# Antibody Fv design against ribosomal protein uS15

The target is uS15, a protein of the small ribosomal subunit, from Ureaplasma urealyticum serovar 10. The Fv sits on a mostly helical surface that mixes acidic, basic and hydrophobic side chains.

Target sequence: MAVSKQQKHDLTVKFGGSASNTGKTEVQVAILSAEIDSLTTHMIENKKDKASKRGLYKKVAQRKKLLSYLQRVDIERYRALIKELNLRG

Starting Fv: VH: EVKLVESGGGLVKPGGSLKLSCAASGFTFSDYLMSWVRQTPEKRLEWVVSITLKGNTHYLDSVKGRFTVSRDNARNILYLQMTSLRSEDTAMYFCARFNIYETEGPWGYDVWGAGTSVTVSS VL: DVLMTQTPLSLPVSLGDQASISCRSSQTVDEFGILTTVDWFLQKPGQSPKLLIYKVSNRASGVPDRFSGSGSGTDFTLKISRVEAEDLGVYYCFQWSPDSSTFGGGTKLEIK

Computed backbone of the complex, before any changes:
Amino acid sequence: MAVSKQQKHDLTVKFGGSASNTGKTEVQVAILSAEIDSLTTHMIENKKDKASKRGLYKKVAQRKKLLSYLQRVDIERYRALIKELNLRG
Amino acid sequence: EVKLVESGGGLVKPGGSLKLSCAASGFTFSDYLMSWVRQTPEKRLEWVVSITLKGNTHYLDSVKGRFTVSRDNARNILYLQMTSLRSEDTAMYFCARFNIYETEGPWGYDVWGAGTSVTVSS
Amino acid sequence: DVLMTQTPLSLPVSLGDQASISCRSSQTVDEFGILTTVDWFLQKPGQSPKLLIYKVSNRASGVPDRFSGSGSGTDFTLKISRVEAEDLGVYYCFQWSPDSSTFGGGTKLEIK
């Protein structure tokens, strides 16, 4: 369930337009979203793993910061990203 | 189409047994946490039991030791074996899928079956 | 176990009114609402419950933007800005955790 190098590559191409565009905000949010899903699944099976819980919440905070930045600087990109990632709301 | 269909409900006397089944289709069943949720005649909803992707189980305290959840990932079937049934177990029993993958849709119990009725009566 | 206290039990409204439903948890929902969180369901007559709001404030697929969820800690609210006929039914709040879950007692939204 961990996010593989291939998954990161595919997300970078999909959200960045090329495999090298790893710094784009949408790419970072997409990768974080996949990592959050993987860690949430892990935490459901391993509820006493406090280190993974801390890692999960760190990634959630990072994603929130990037989304807030994107919303502030480009509302249309923010809305498109929310829709594409099924973050709905 | 994502679909859950429950079966196996019926009328049973106190102390009796029933086995409920939930047939799943339209999604990769083995990737999802599955649950049974019941609705009493008073319309209260009660979570009964969950089974995780790796087969870990969690039960409502009042059914622990009497109910056993299991899953057959090859056949896409969720089961609930109920024993030592009591009148308070009378309810509509729903099968529900729990989506934990935000990137694939709404998080939570996003798909429910129509339910199967269990009546425990003398 | 977690207790979810939902109010009111019945909420009569006129079409077009705003409706507000409250839920109080006996335990605090975690800061990010991921491993312990609050959801809302709508059950229409003769139907199964349907996910409406997840993780406190996120609308499920196809849920109109007149529905909004809010809250933190132990206090949570569902609001409907302009009630339509298709919104009638019973609303349930729901506290999730991986090993235990609890529904509120329900709120019947009905035309007065």

All structures and binding outcomes here are computed, and none comes from an experiment. Numbering runs sequentially along each chain. Binder residues are marked VH or VL, and unmarked residues belong to the target.

In the starting model, CDR-H2 surrounds E45, CDR-H3 runs along D37 and T41, CDR-L1 covers L56, Y57 and V60, and CDR-L3 meets I44 and K47. Each variant is built on the working design, the best so far, and compared with it.

## Around I44, K47 and the hydrophobic patch

Combining VH L33S, VL N58I and VL D99N is predicted to weaken binding sharply. Beforehand, VH L33 grazes I44, VL N58 grazes L87 and R88, and VL D99 forms a salt bridge with K47. Asparagine cannot supply that charge, but the variant has no reliable pose and the loss cannot be assigned to one substitution.

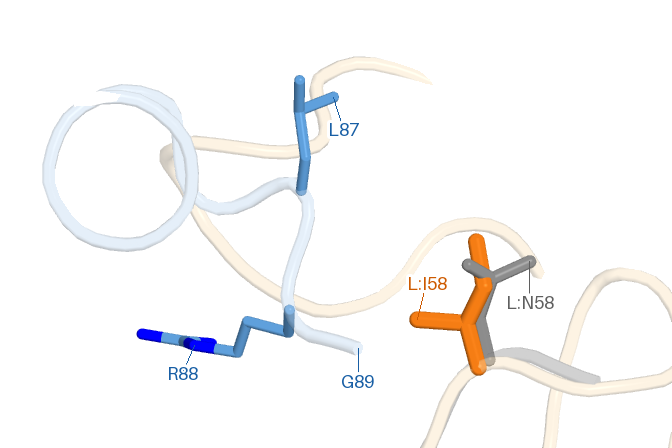
VL N58I, overlaid on the earlier pose near L87, R88 and G89, with the old side chain gray, the new one orange and target residues blue. Here and below, any dashes link polar atoms that lie close in one sampled model; the text follows the consensus of the predictions, so the two can differ.

Together, VH F29L, VH N56S and VH I100L leave predicted affinity about the same. VH position 29 has no steady target contact either way. In CDR-H2, the shorter VH S56 gives up the hydrogen bond to E45, and VH T52 stops packing on that glutamate. In CDR-H3, VH L100 keeps I44 but loses T41. These contacts appear to have some slack, though the starting Fv remains the working design.

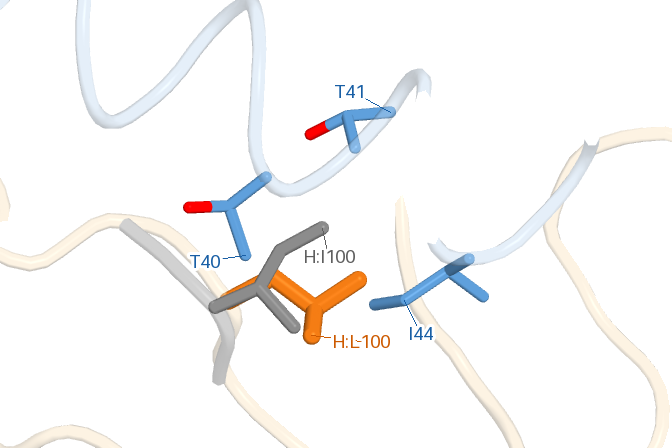
VH I100L beside T40, T41 and I44.

With VH Y101I, VH E102F and VL P98L, predicted affinity decreases. VH I101 loses the tyrosine's packing on D37, while VH F102 trades a salt bridge to R63 and a backbone hydrogen bond to D37 for packing on D37. VL L98 extends the proline's I44 contact to M43 and makes a backbone hydrogen bond to K47. The pose shifts, breaking the hydrogen bonds from VH T103 to D37 and VL D30 to Y57, so the polar losses may outweigh the new packing.

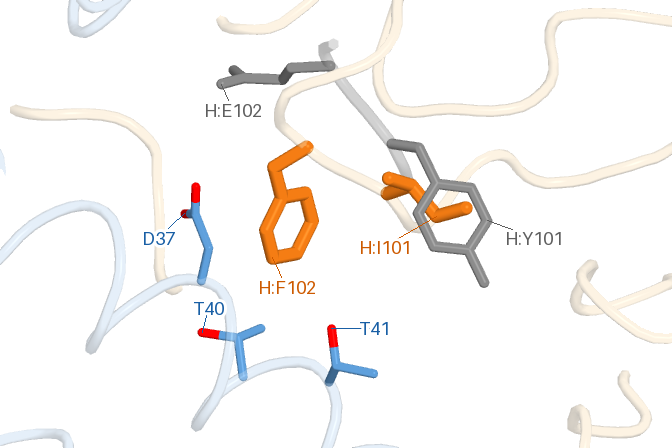
VH E102F and VH Y101I near D37, T40 and T41, with the old binder overlaid on the new pose.

VL L35F is expected to hurt binding. This CDR-L1 leucine fits against M43, L56 and the long side chain of K53, whereas the phenylalanine variant cannot be placed with confidence. A rigid ring may be too bulky for the space.

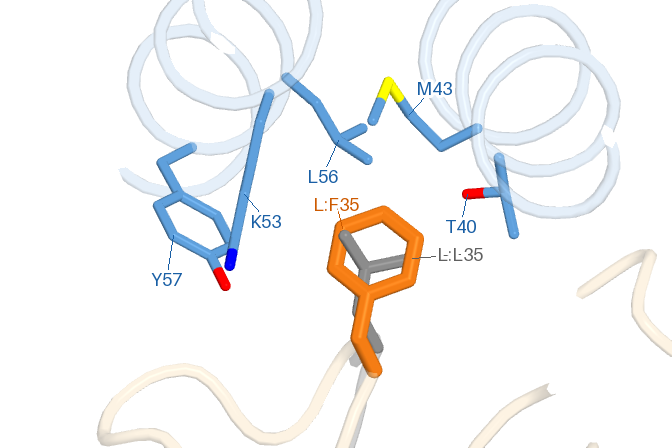
VL L35F among T40, M43, K53, L56 and Y57.

The predicted effect of VH L33G is strongly negative. The leucine only brushes I44, so direct contact hardly explains why no dependable pose remains. It may instead support the neighboring binder loops, a role that neither glycine nor the earlier serine would fill well.

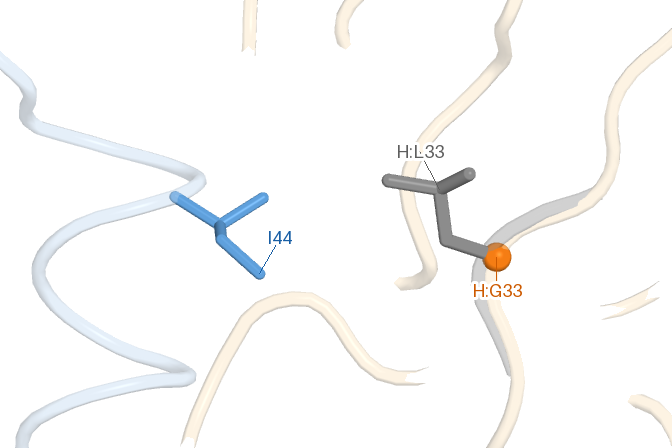
VH L33G near I44, overlaid on the earlier pose.

## CDR-H3 and the polar contacts to either side

VH W107Y is predicted to strengthen binding. The tryptophan has no steady target contact, but the tyrosine packs on T40. VH E102 also gains a backbone hydrogen bond to N86, while VL D99 loses its packing on K47 and keeps the salt bridge. The smaller ring plausibly lets CDR-H3 settle against the helix. This variant becomes the working design.

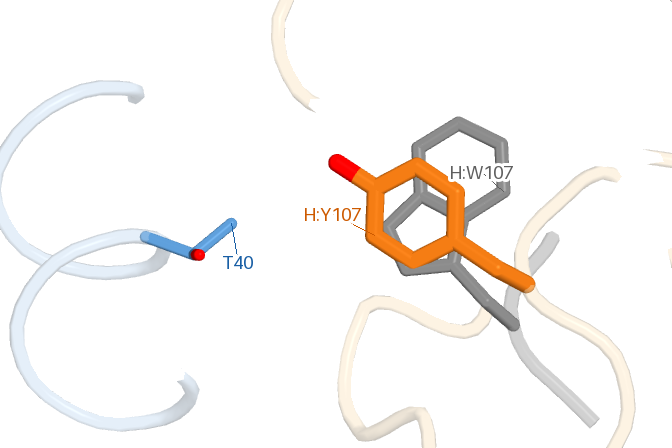
VH W107Y beside T40.

Predicted affinity falls steeply with VH Y101D, VH E104D and VH G105L. The original residues touch the target only lightly, VH Y101 at D37 and T41 and the other two at N86, and the variant yields no trustworthy pose. An aspartate near D37 could be repelled, and replacing glycine could strain the loop, but these effects are not separated.

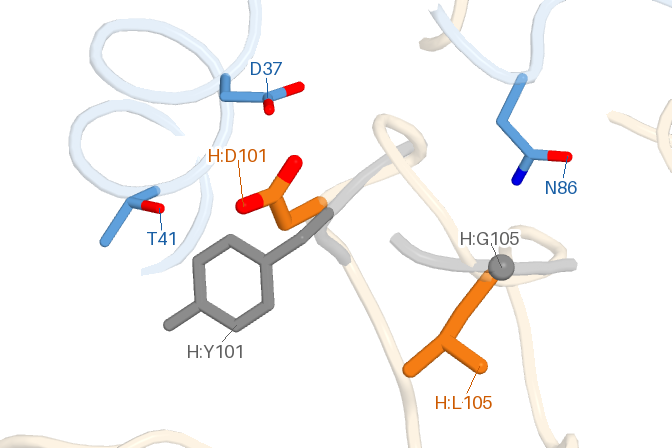
VH Y101D and VH G105L near D37, T41 and N86, overlaid on the earlier pose.

In CDR-L3, VL D99F is predicted to be very harmful. The salt bridge to K47 gives way to packing on M43 and K53, and the pose shifts. Despite some new contacts elsewhere, VH I100 leaves T41 and VH E102 loses both R63 and N86. The ring seems to find its hydrophobic contacts at the expense of CDR-H3's fit.

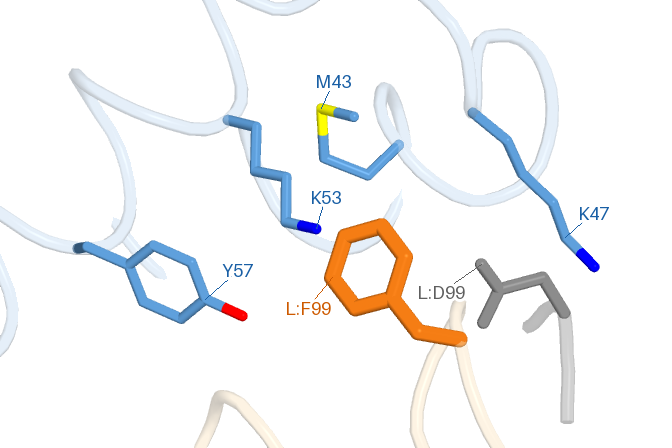
VL D99F near M43, K47, K53 and Y57, with the old binder overlaid on the new pose.

The combination of VH N56K, VH E102I and VL D30L is expected to hurt badly. It replaces the side chains that hydrogen-bond to E45, pair with R63 and hydrogen-bond to Y57, respectively. No convincing pose emerges, perhaps because polar contacts change across the whole site at once.

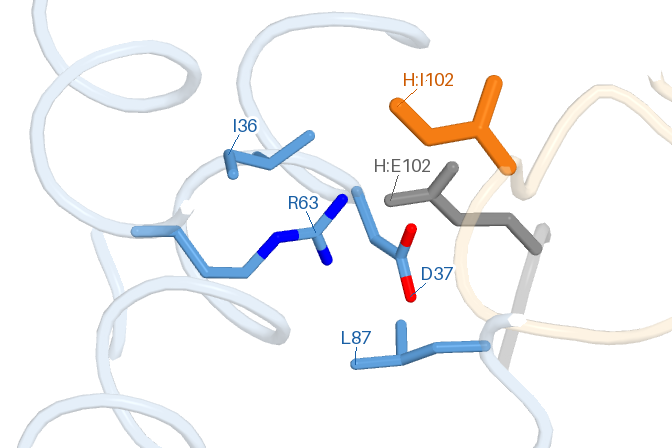
VH E102I among I36, D37, R63 and L87.

Predicted affinity increases with VH I100P. The isoleucine packs on T41 and I44, and the proline keeps only T41, but neighboring VH Y101 now packs on T41 too. Proline restricts the backbone and may hold CDR-H3 in a shape that suits this helix. It joins VH W107Y in the working design.

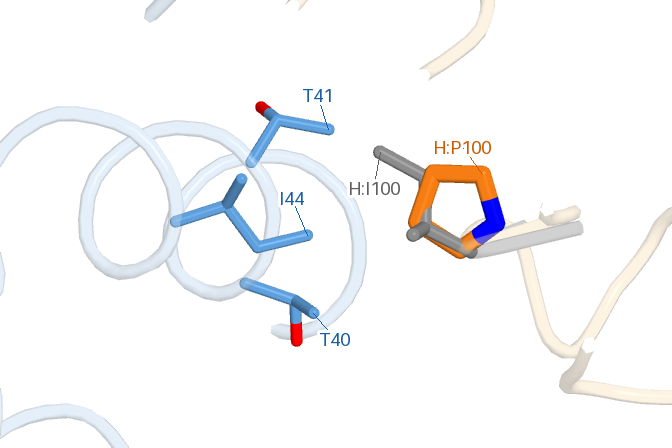
VH I100P beside T40, T41 and I44.

VH Y101R, VH G105L and VH P106A together have a large negative predicted effect. The tyrosine's packing on D37 and T41 disappears, as do the glycine's backbone hydrogen bond and the proline's light touch at N86. None of the replacements makes steady contact, even though arginine could in principle pair with D37. VH P100 and VH Y107 also lose their packing, which suggests that much of the loop comes unseated.

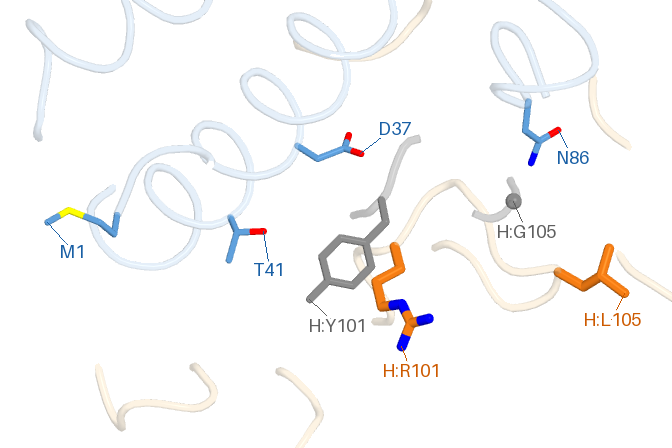
VH Y101R and VH G105L with M1, D37, T41 and N86.

## The Y57 and E45 contacts

VL D30I is predicted to weaken binding. The aspartate hydrogen-bonds to Y57, while isoleucine makes no lasting contact. Nearby, VL F32 loses Y57 and VL L35 loses K53. The polar contact probably helps align the hydrophobic residues of CDR-L1.

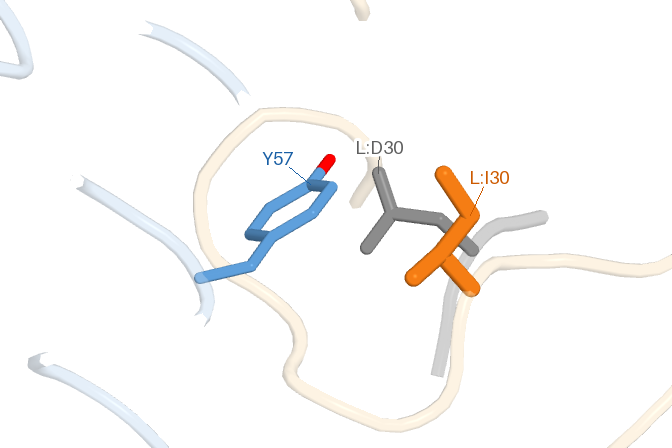
VL D30I beside Y57.

VH N56H is predicted to be harmless, with no clear gain. Histidine takes over the asparagine's hydrogen bond to E45, and VL N58 loses its packing on R88. Along with the earlier serine variant, this suggests that the position accepts several polar side chains. The working design keeps asparagine.

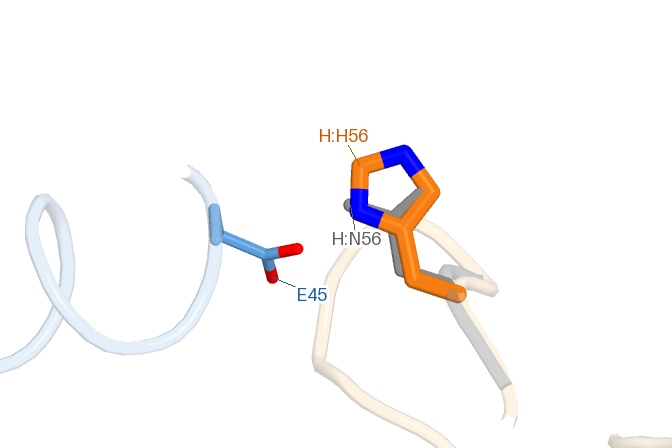
VH N56H beside E45.

Binding is predicted to be much weaker with VH L53R, VH T103G and VL N58S. Before the change, the VH L53 backbone hydrogen-bonds to E45, VH T103 hydrogen-bonds to D37, and VL N58 packs on R88. Glycine removes the threonine's hydroxyl and may loosen the loop, but the pose is too uncertain to show which substitution matters.

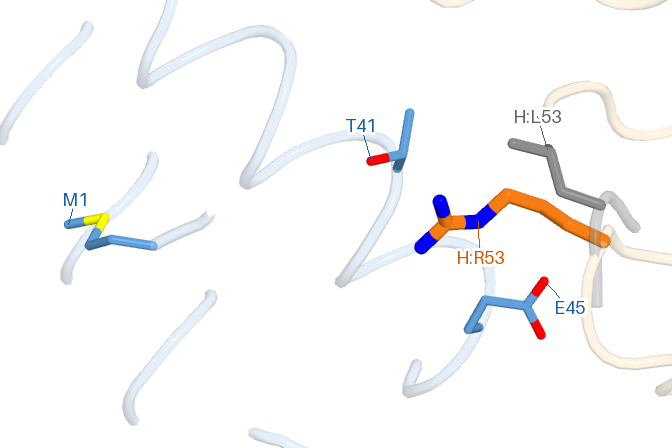
VH L53R with M1, T41 and E45.

## The D37–N86 region and the light-chain loops

On its own, VH T103N causes a large drop in predicted affinity. The hydrogen bond to D37 is lost, and asparagine only skims D37, L85 and N86. The pose shifts, taking VL I34 off T40 and VL N58 off R88. Polarity alone appears insufficient here, where threonine's short, branched shape may place its hydroxyl just where D37 can accept it.

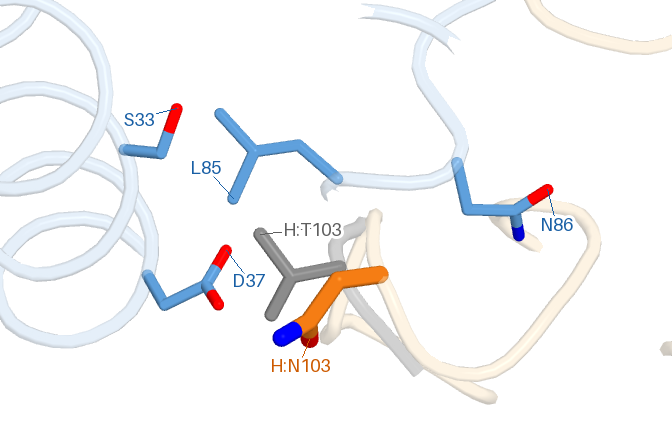
VH T103N among S33, D37, L85 and N86.

VH G105S has a negative predicted effect. The glycine backbone hydrogen-bonds to N86, whereas serine makes only glancing contact, and VH E102 loses its own backbone bond to N86. Even a small side chain seems to disturb this part of the loop, consistent with both variants that carry leucine here.

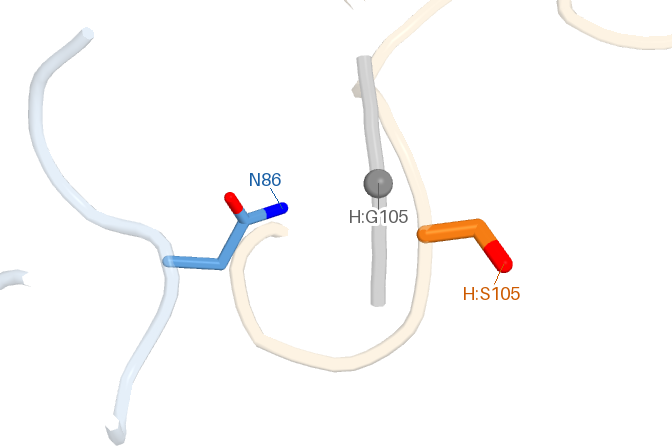
VH G105S beside N86.

Tried alone, VH E102F is expected to hurt binding. Phenylalanine packs on I36, T40 and V60, keeps the backbone bond to D37 and removes a negative charge from beside that aspartate. However, the R63 salt bridge and the N86 bond are lost, and VL L35 comes away from L56 and Y57. The added packing apparently cannot compensate, in keeping with the earlier variants that made this position hydrophobic.

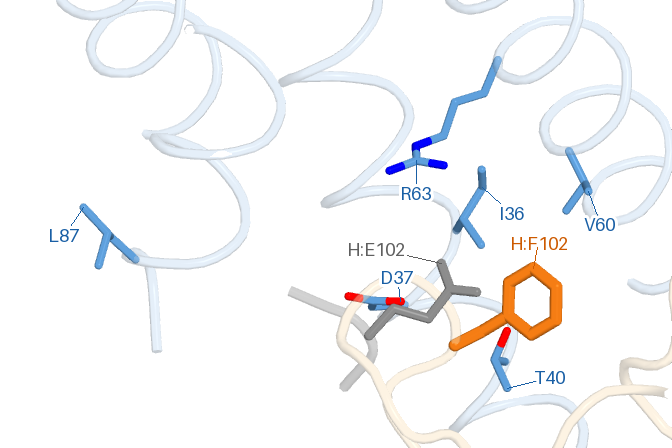
VH E102F among I36, D37, T40, V60, R63 and L87.

VH E104I, VL G33L and VL P98L are together predicted to be helpful. VH position 104 still only grazes N86, and VL position 33 still has no steady contact. VL L98 packs on M43, I44 and K47, where proline reached only I44, and adds a backbone hydrogen bond to K47. VH P100 gains I44, while VL W96 loses it and VL D99 loses its salt bridge.

The leucine at VL 98 is the most visible contributor, but it is never tested alone and also appears in an earlier variant with weaker predicted binding. All three substitutions are carried forward.

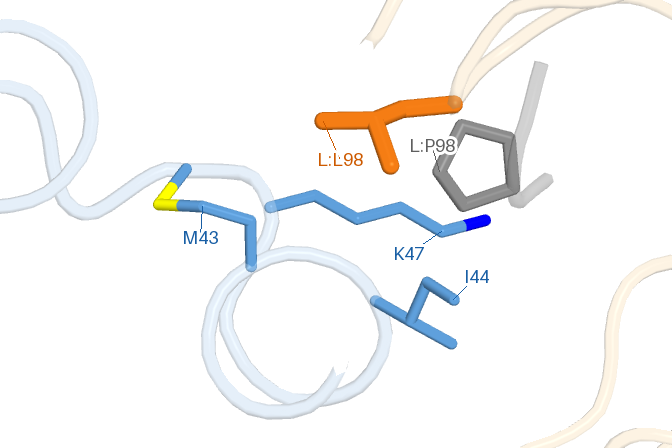
VL P98L against M43, I44 and K47.

## The resulting interface

The best design carries VH I100P, VH E104I, VH W107Y, VL G33L and VL P98L. Its modelled interface is confident, and its predicted binding is far stronger than that of the starting Fv.

Final Fv: VH: EVKLVESGGGLVKPGGSLKLSCAASGFTFSDYLMSWVRQTPEKRLEWVVSITLKGNTHYLDSVKGRFTVSRDNARNILYLQMTSLRSEDTAMYFCARFNPYETIGPYGYDVWGAGTSVTVSS VL: DVLMTQTPLSLPVSLGDQASISCRSSQTVDEFLILTTVDWFLQKPGQSPKLLIYKVSNRASGVPDRFSGSGSGTDFTLKISRVEAEDLGVYYCFQWSLDSSTFGGGTKLEIK

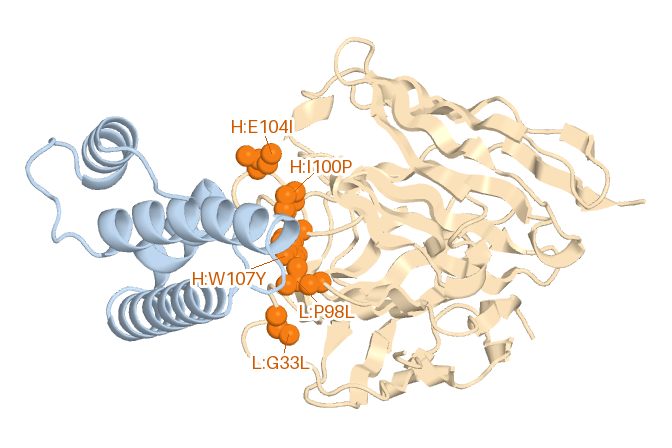
The final complex, with the target pale blue, the binder pale orange and the side chains that differ from the start shown as orange spheres.

The predictions favor a closely fitted CDR-H3: proline at VH 100 and tyrosines at VH 101 and VH 107 along D37, T40 and T41, glutamate at VH 102 for R63, threonine at VH 103 for D37, and glycine at VH 105 beside N86. At E45, they favor keeping the CDR-H2 hydrogen bonds from VH T52 and the backbone, with some freedom at VH 56.

On the light chain, they favor aspartate at VL 30 for Y57, and hydrophobic residues at VL 32, VL 34 and VL 35 over the patch around L56, Y57 and V60. VL L98 covers M43, I44 and K47 in the best combination, where the K47 salt bridge appears dispensable.

They disfavor phenylalanine at VL 35, VL 99 or VH 102, trading the polar contacts at R63 and Y57 for hydrophobic side chains, and asparagine at VH 103. They also argue against adding a side chain at VH 105 or stripping away VH L33, however little of the target that leucine touches.